# Nanobody recognition of a DUF4363 family protein

The target was a DUF4363 family protein from Eubacteriales, possibly a single domain of it.

Target sequence: MKRLWFAVGVMAVLFTATLLNSRYLRNFSAGLTDRLVQAEVQAEAGNWEEAGRLTKEALDVWTSHDMYLYTVLRHSDTDQIHTGFREVQEFINCQEGGEYSAANARLISQVELLYEMEQFNLKNLL

Starting nanobody sequence: EVQLVESGGGVVQPGRSLRLSCAASGFSLSTYLMSWVRQAPGKGLEWIGDIGIEVHTNYNPSLKSLVTISRDDSTNTLYLQMNSLRAEDTAIYYCAKVEIEGGRLHALWGKGTLVTVSS

Backbone model:
């Protein structure tokens, strides 16, 4: 009986940790996406300064999670996203509307893929 | 069918507060950036603010102290709280679902609700 309860306890902790990690990554990705879409709204209105601020805010959120991200993600995925932020910021600085929109859309897609890849990994464990 | 239906408009006196509602059907508000926009008679569209998936809000600086955007995911309803209404706040108020598709910003608009501020 004590061995059974110990095993149930361990399984509950592992299951809970998996669910918390998935929820955390979804919220993280959505928070980045929110800021990047809000930046697009500002850029479309011609407010490049606010678009830059929102993009920088998203980058700060991304970099503040470096240790977690390097632990759970492939280096190629994190490098692509970091490069995407740099490209978007450069097009904002040059006020290149068309190039900015294309780069921002690619960055948003890469951020959204983080959540999708984590959901795939979770389904493989369960 | 994806639809946005605004409500809560009407005639109000200056200085009063009003809360507009936007009921969404066919999609979840929690998966898109949602926006409020208004159009005063004879004027262009004026962006009021938006609310993101993670409830991150961004407001027009000229309106920031007068408006609050919120969302109720359980009823799939978006809200705009407006305070200290003035005659210049008379407009048709729209909610919009905002997404980026093919590298371009796309918006799905509601039908609008008329707010008239008159003494």

The site considered here was a helical surface, drawn from the target's Ala30 to Glu44, Glu50 to Glu57 and Ser101 to Ile108 stretches. Numbering is sequential along each chain and follows no antibody scheme.

All structures and binding outcomes were predicted, not measured. Each candidate made one change to the running best, which was initially the starting nanobody.

## 1. E54G

Glu54, in the binder's CDR2, had no assignable contacts because the starting nanobody could not be placed reliably on the target. The predicted effect of E54G was to reduce binding. This candidate also lacked a reliable pose, so contacts could not explain the loss.

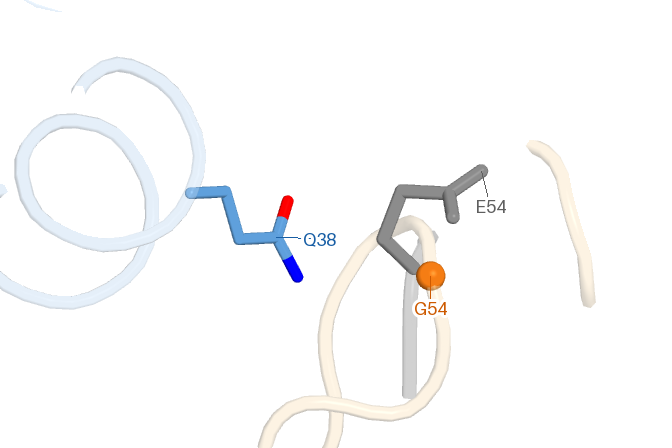
E54G with target Gln38, the old binder laid onto the new pose (old side chain gray, new one orange, target residues blue). The close-ups each come from a single predicted structure, whose polar contacts are dashed; the text goes by what most predictions agree on, which may be fewer bonds.

## 2. L33Q

The partners of the binder's Leu33, in CDR1, were likewise unknown. As a result of L33Q, predicted affinity decreased. Glutamine made the position more polar, but placement remained too uncertain to show why that mattered.

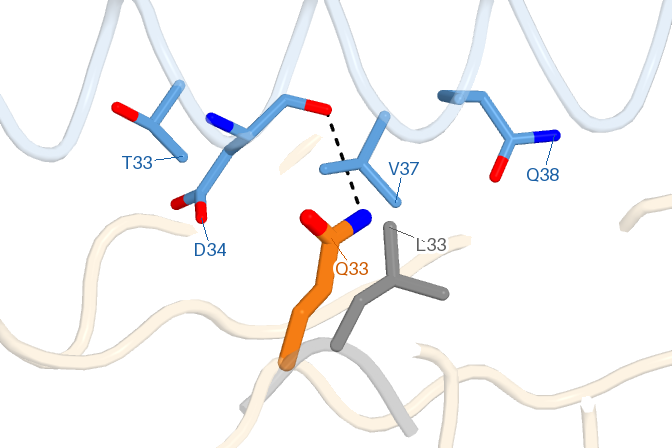
L33Q with target Thr33, Asp34, Val37 and Gln38.

## 3. G52N

This change added a side chain at Gly52 of CDR2, whose contacts were undefined. Our calculations indicated that G52N disfavored complex formation. No dependable pose emerged to suggest a reason, and the starting nanobody remained the running best.

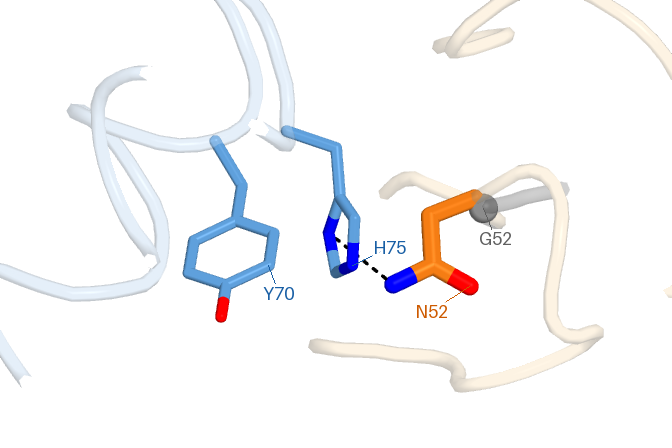
G52N with target Tyr70 and His75, the old binder laid onto the new pose.

## 4. I100F

Ile100, in CDR3, had no established partners either. What I100F did to predicted binding was improve it greatly, and the change was carried forward.

The nanobody now had a well-defined pose, with Phe100 lying against the target's Val37, Glu40, Ser101, Asn104, Ala105 and Ile108. The broad aromatic ring probably filled this partly hydrophobic patch between two helices better than the smaller, branched isoleucine, anchoring the complex.

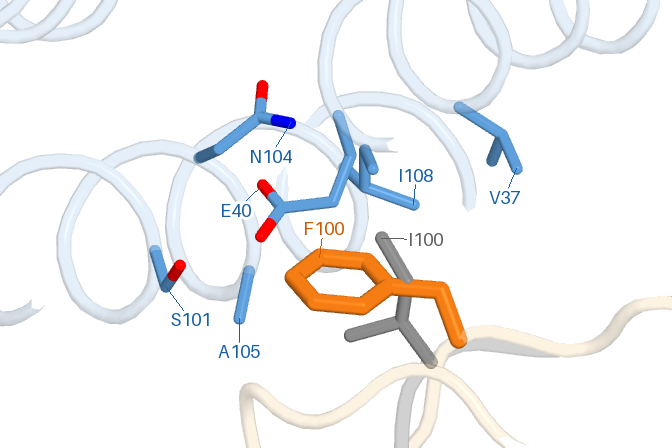
I100F with target Val37, Glu40, Ser101, Asn104, Ala105 and Ile108.

## 5. A107R

Ala107, also in CDR3, made no consistent contact with the target. With A107R, computed affinity increased, and the candidate became the running best. Arg107 formed a salt bridge with the target's Glu44. Reaching that carboxylate with a long, positive side chain may have helped in this background, although replacing alanine could also have affected the loop itself.

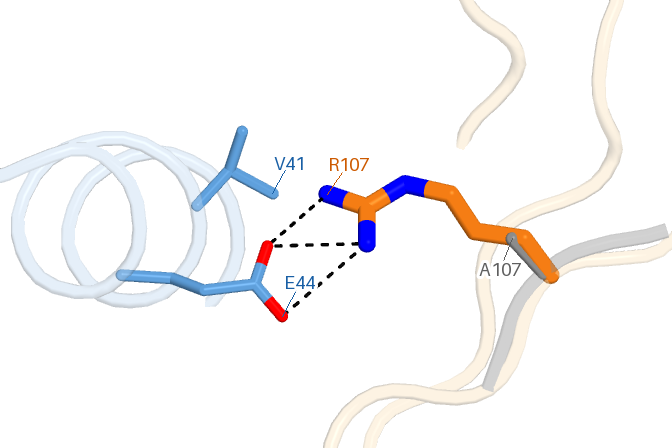
A107R with target Val41 and Glu44.

## 6. I53N

Ile53 of CDR2 rested against the target's Ala30 and made a backbone hydrogen bond to its Asp34. The calculations indicated that I53N disfavored association. Asn53 kept the hydrogen bond but lost the packing. A short polar amide was perhaps a poor substitute for an aliphatic chain at this point in the loop.

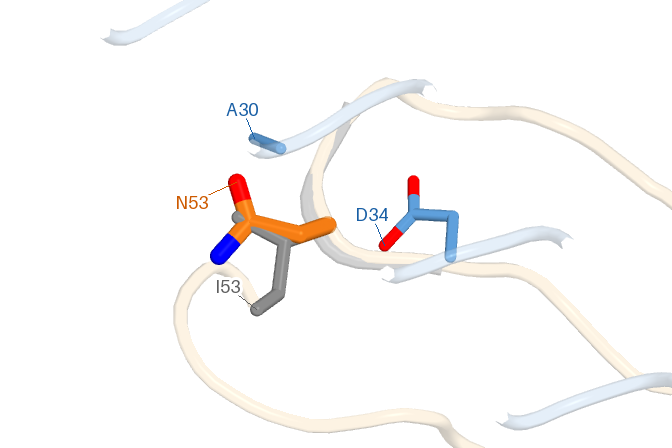
I53N with target Ala30 and Asp34.

## 7. N58W

Asn58 of CDR2 hydrogen-bonded to the target's Arg53 and touched its Leu54. Relative to the running best, N58W reduced modelled binding.

Trp58 contacted the target's Asp34, Gln38 and Leu54, and the binder's Ile53 gained packing against Asp34. However, the Arg53 bond disappeared, as did the bonds from the binder's His56 to Gln38 and the contact between framework Trp47 and target Gln42. The bulky indole apparently made room for itself at its neighbors' expense.

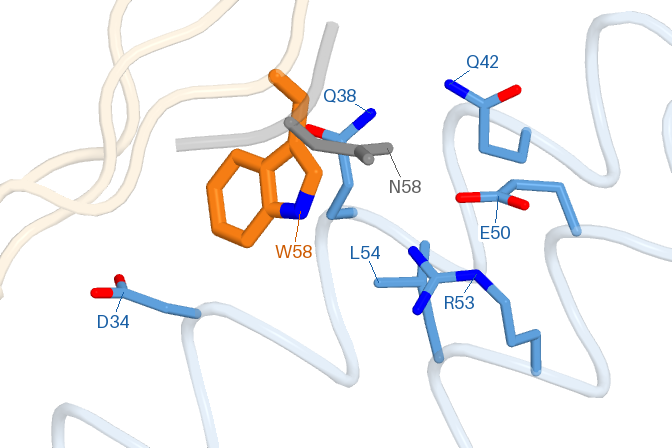
N58W with target Asp34, Gln38, Gln42, Glu50, Arg53 and Leu54.

## 8. D50T

Asp50 of CDR2 both packed against and hydrogen-bonded to the target's Gln38. As a result of D50T, predicted affinity fell sharply.

Thr50 only grazed Gln38. The binder's Asn58 gained a hydrogen bond to that glutamine, but His56 lost one, and Glu54 lost contact with the target's Asn27 and Gly31. The carboxylate probably organized a polar network around Gln38 that threonine's shorter reach could not sustain.

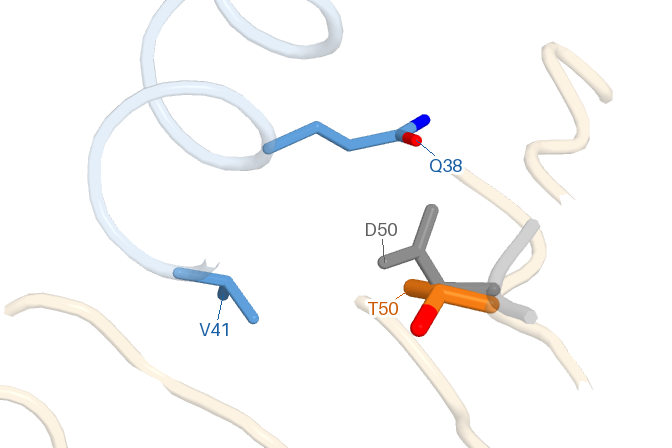
D50T with target Gln38 and Val41.

## 9. I53L

This candidate replaced the binder's Ile53, the partner of target Ala30 and Asp34, with its isomer. Our calculations indicated that I53L was essentially neutral toward complex formation, and isoleucine was retained. Like asparagine, leucine kept the backbone bond and lost the Ala30 contact. That contact alone therefore could not explain the asparagine result, and aliphatic character seemed more relevant.

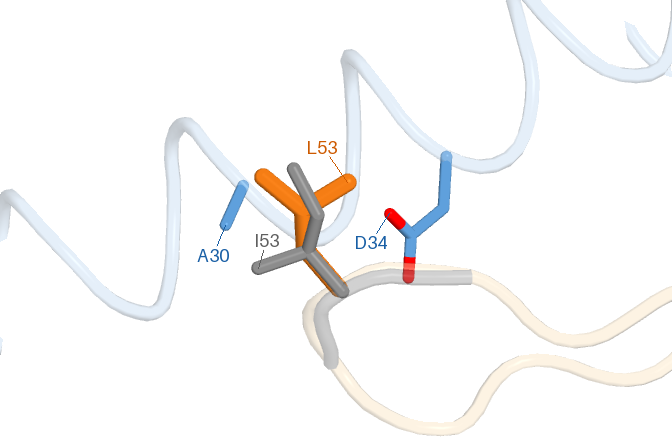
I53L with target Ala30 and Asp34.

## 10. G52R

In the running best, Gly52 of CDR2 lightly brushed the target's Asp34 and Gln38. The predicted effect of G52R was to reduce binding greatly. The complex no longer had a reliable pose, suggesting that the loop approached the helix too closely to accommodate arginine.

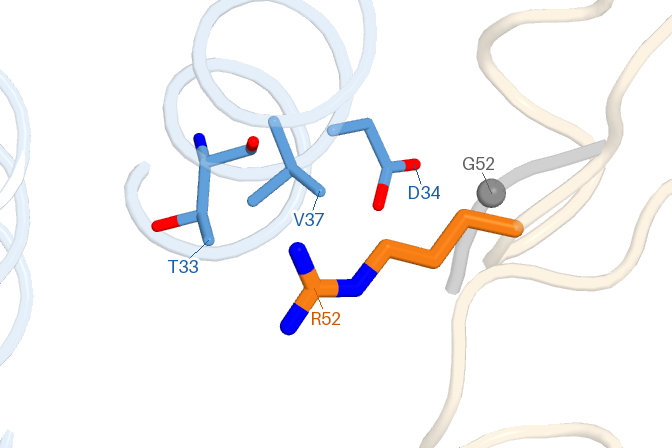
G52R with target Thr33, Asp34 and Val37, the variant laid onto the earlier design's pose.

## 11. E54G

With Phe100 and Arg107 present, the binder's Glu54 lay against the target's Asn27, Ala30 and Gly31 and made a backbone hydrogen bond to Asp34. As a result of E54G, predicted affinity increased, and the change was carried forward.

Gly54 gave up the packing but kept the bond. The binder's Val55 and His56 added backbone bonds to Asp34, and Asn58 gained contact with target Gln38. Glycine may have let the loop curl around Asp34 while removing a nearby negative charge. The opposite outcome in the first candidate suggested that this benefit required an already anchored complex.

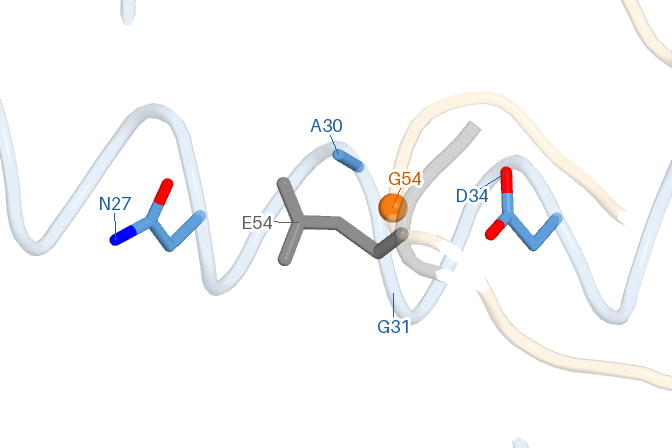
E54G with target Asn27, Ala30, Gly31 and Asp34.

## 12. I51T

Ile51 of CDR2 made only marginal contact with the target's Gln38. The calculations indicated that I51T strongly disfavored complex formation. The pose became uncertain, which so slight a contact could hardly explain. Isoleucine may instead have supported the loop through hydrophobic packing within the nanobody.

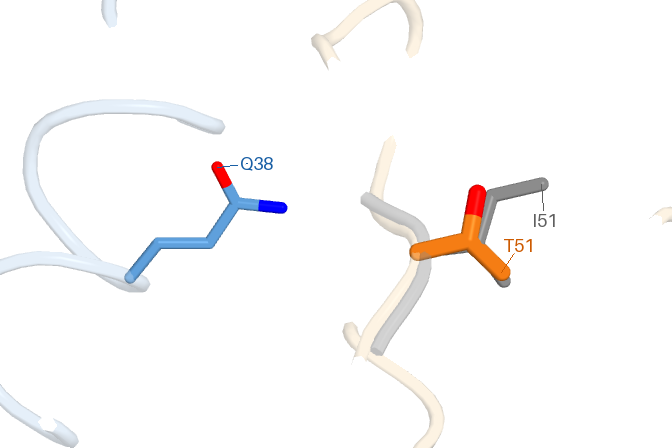
I51T with target Gln38, the variant laid onto the earlier design's pose.

## 13. R107P

The binder's Arg107 supplied the salt bridge to target Glu44. R107P did essentially nothing to predicted binding, and arginine stayed in the running best. Pro107 had no persistent target contact, so the bridge appeared dispensable here. Proline might have compensated by stiffening CDR3, but the contacts did not account for the result.

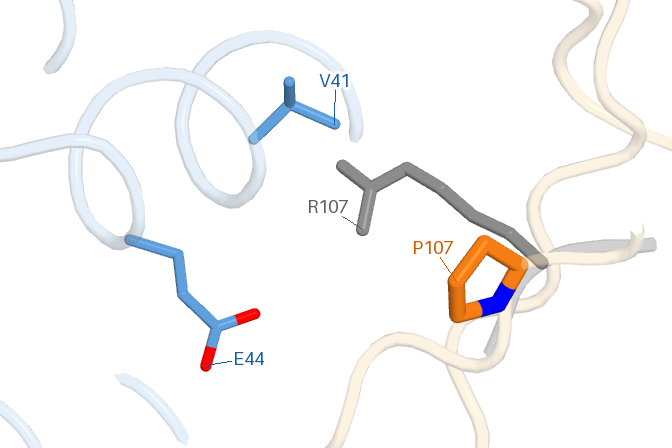
R107P with target Val41 and Glu44.

## 14. I53K

The binder's Ile53 still touched target Ala30 and bonded through its backbone to Asp34. With I53K, computed affinity held about level, and the change was not adopted. Lys53 preserved both contacts and added a salt bridge to the target's Glu112. Its methylene chain plausibly stood in for isoleucine, while the cost of desolvating and ordering it may have offset the new charge pair.

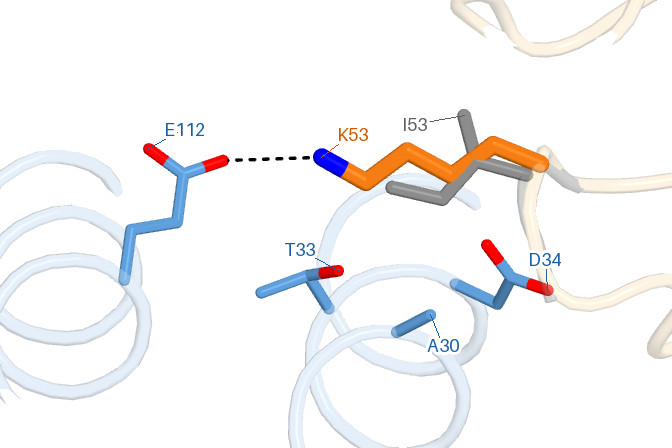
I53K with target Ala30, Thr33, Asp34 and Glu112.

## 15. H56Y

His56 of CDR2 packed against the target's Asp34 and Arg35, made backbone hydrogen bonds to Asp34 and Gln38, and bonded to Gln38 through its side chain. Our calculations indicated that H56Y disfavored association.

Tyr56 retained the backbone bonds, extended the packing to Gln38 and hydrogen-bonded to target Glu57. The side-chain bond to Gln38 was lost, however, as was packing between the binder's Asn58 and Gln38. The smaller imidazole seemed better matched to this polar network.

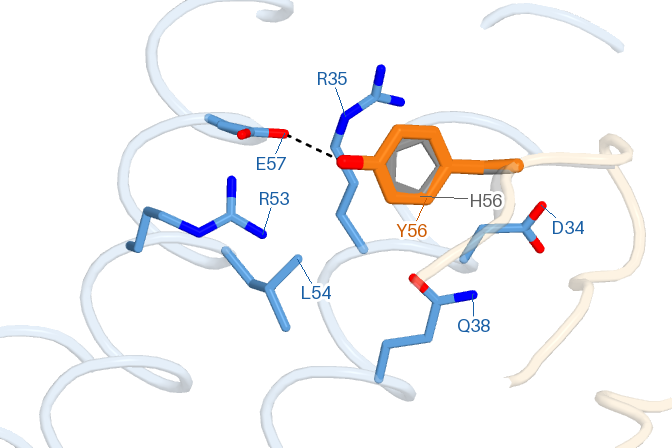
H56Y with target Asp34, Arg35, Gln38, Arg53, Leu54 and Glu57.

## 16. G103F

Gly103 of CDR3 skimmed the target's Glu40, Ser101 and Ala105. The modelled effect of G103F was a large reduction in binding. No trustworthy pose remained. The added ring may have crowded the patch occupied by the binder's Phe100, or disrupted a turn that needed glycine.

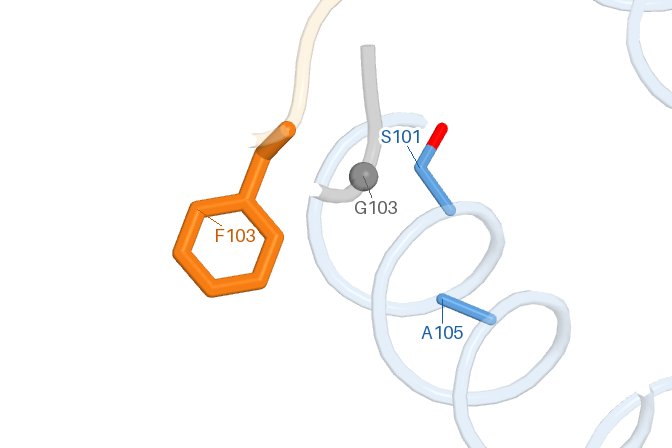
G103F with target Ser101 and Ala105, the variant laid onto the earlier design's pose.

## What the target wanted from a binder

The best design overall was candidate 11, which combined I100F, A107R and E54G. Its interface was confidently modelled, and it was predicted to bind far better than the start.

Final nanobody sequence: EVQLVESGGGVVQPGRSLRLSCAASGFSLSTYLMSWVRQAPGKGLEWIGDIGIGVHTNYNPSLKSLVTISRDDSTNTLYLQMNSLRAEDTAIYYCAKVEFEGGRLHRLWGKGTLVTVSS

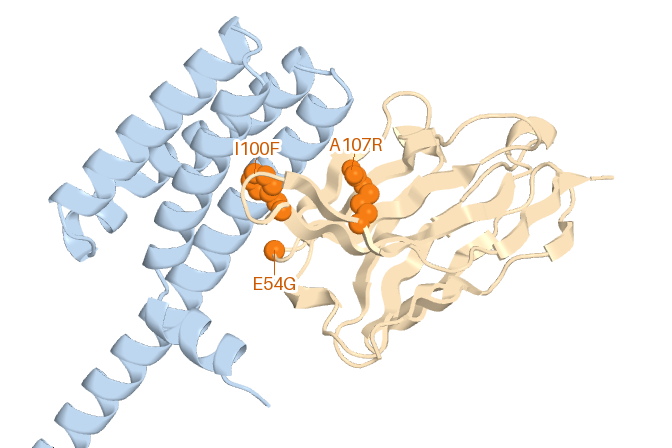
The whole final complex, with the target pale blue, the binder pale orange and side chains differing from the start as orange spheres.

The predictions favored an aromatic anchor at binder position 100, against the target patch around Ala105 and Ile108. They also favored a closely fitted CDR2, with Asp50 and His56 hydrogen-bonding to target Gln38, a compact Asn58 beside them, and the backbone of residues 53 to 56 engaging target Asp34. Glycine at 54 helped only in the anchored design. The binder's Leu33, Trp47 and Leu105 supplied further packing, though none was varied in that pose.

Other binder positions were more permissive. Position 53 accepted isoleucine, leucine or lysine better than asparagine, and position 107 accepted proline about as well as arginine, so an extra salt bridge did not guarantee a predicted gain.

The calculations argued against bulky replacements for the binder's Gly52 and Gly103, a smaller polar residue in place of Ile51, and changes that traded the existing hydrogen bonds around target Gln38 for new contacts.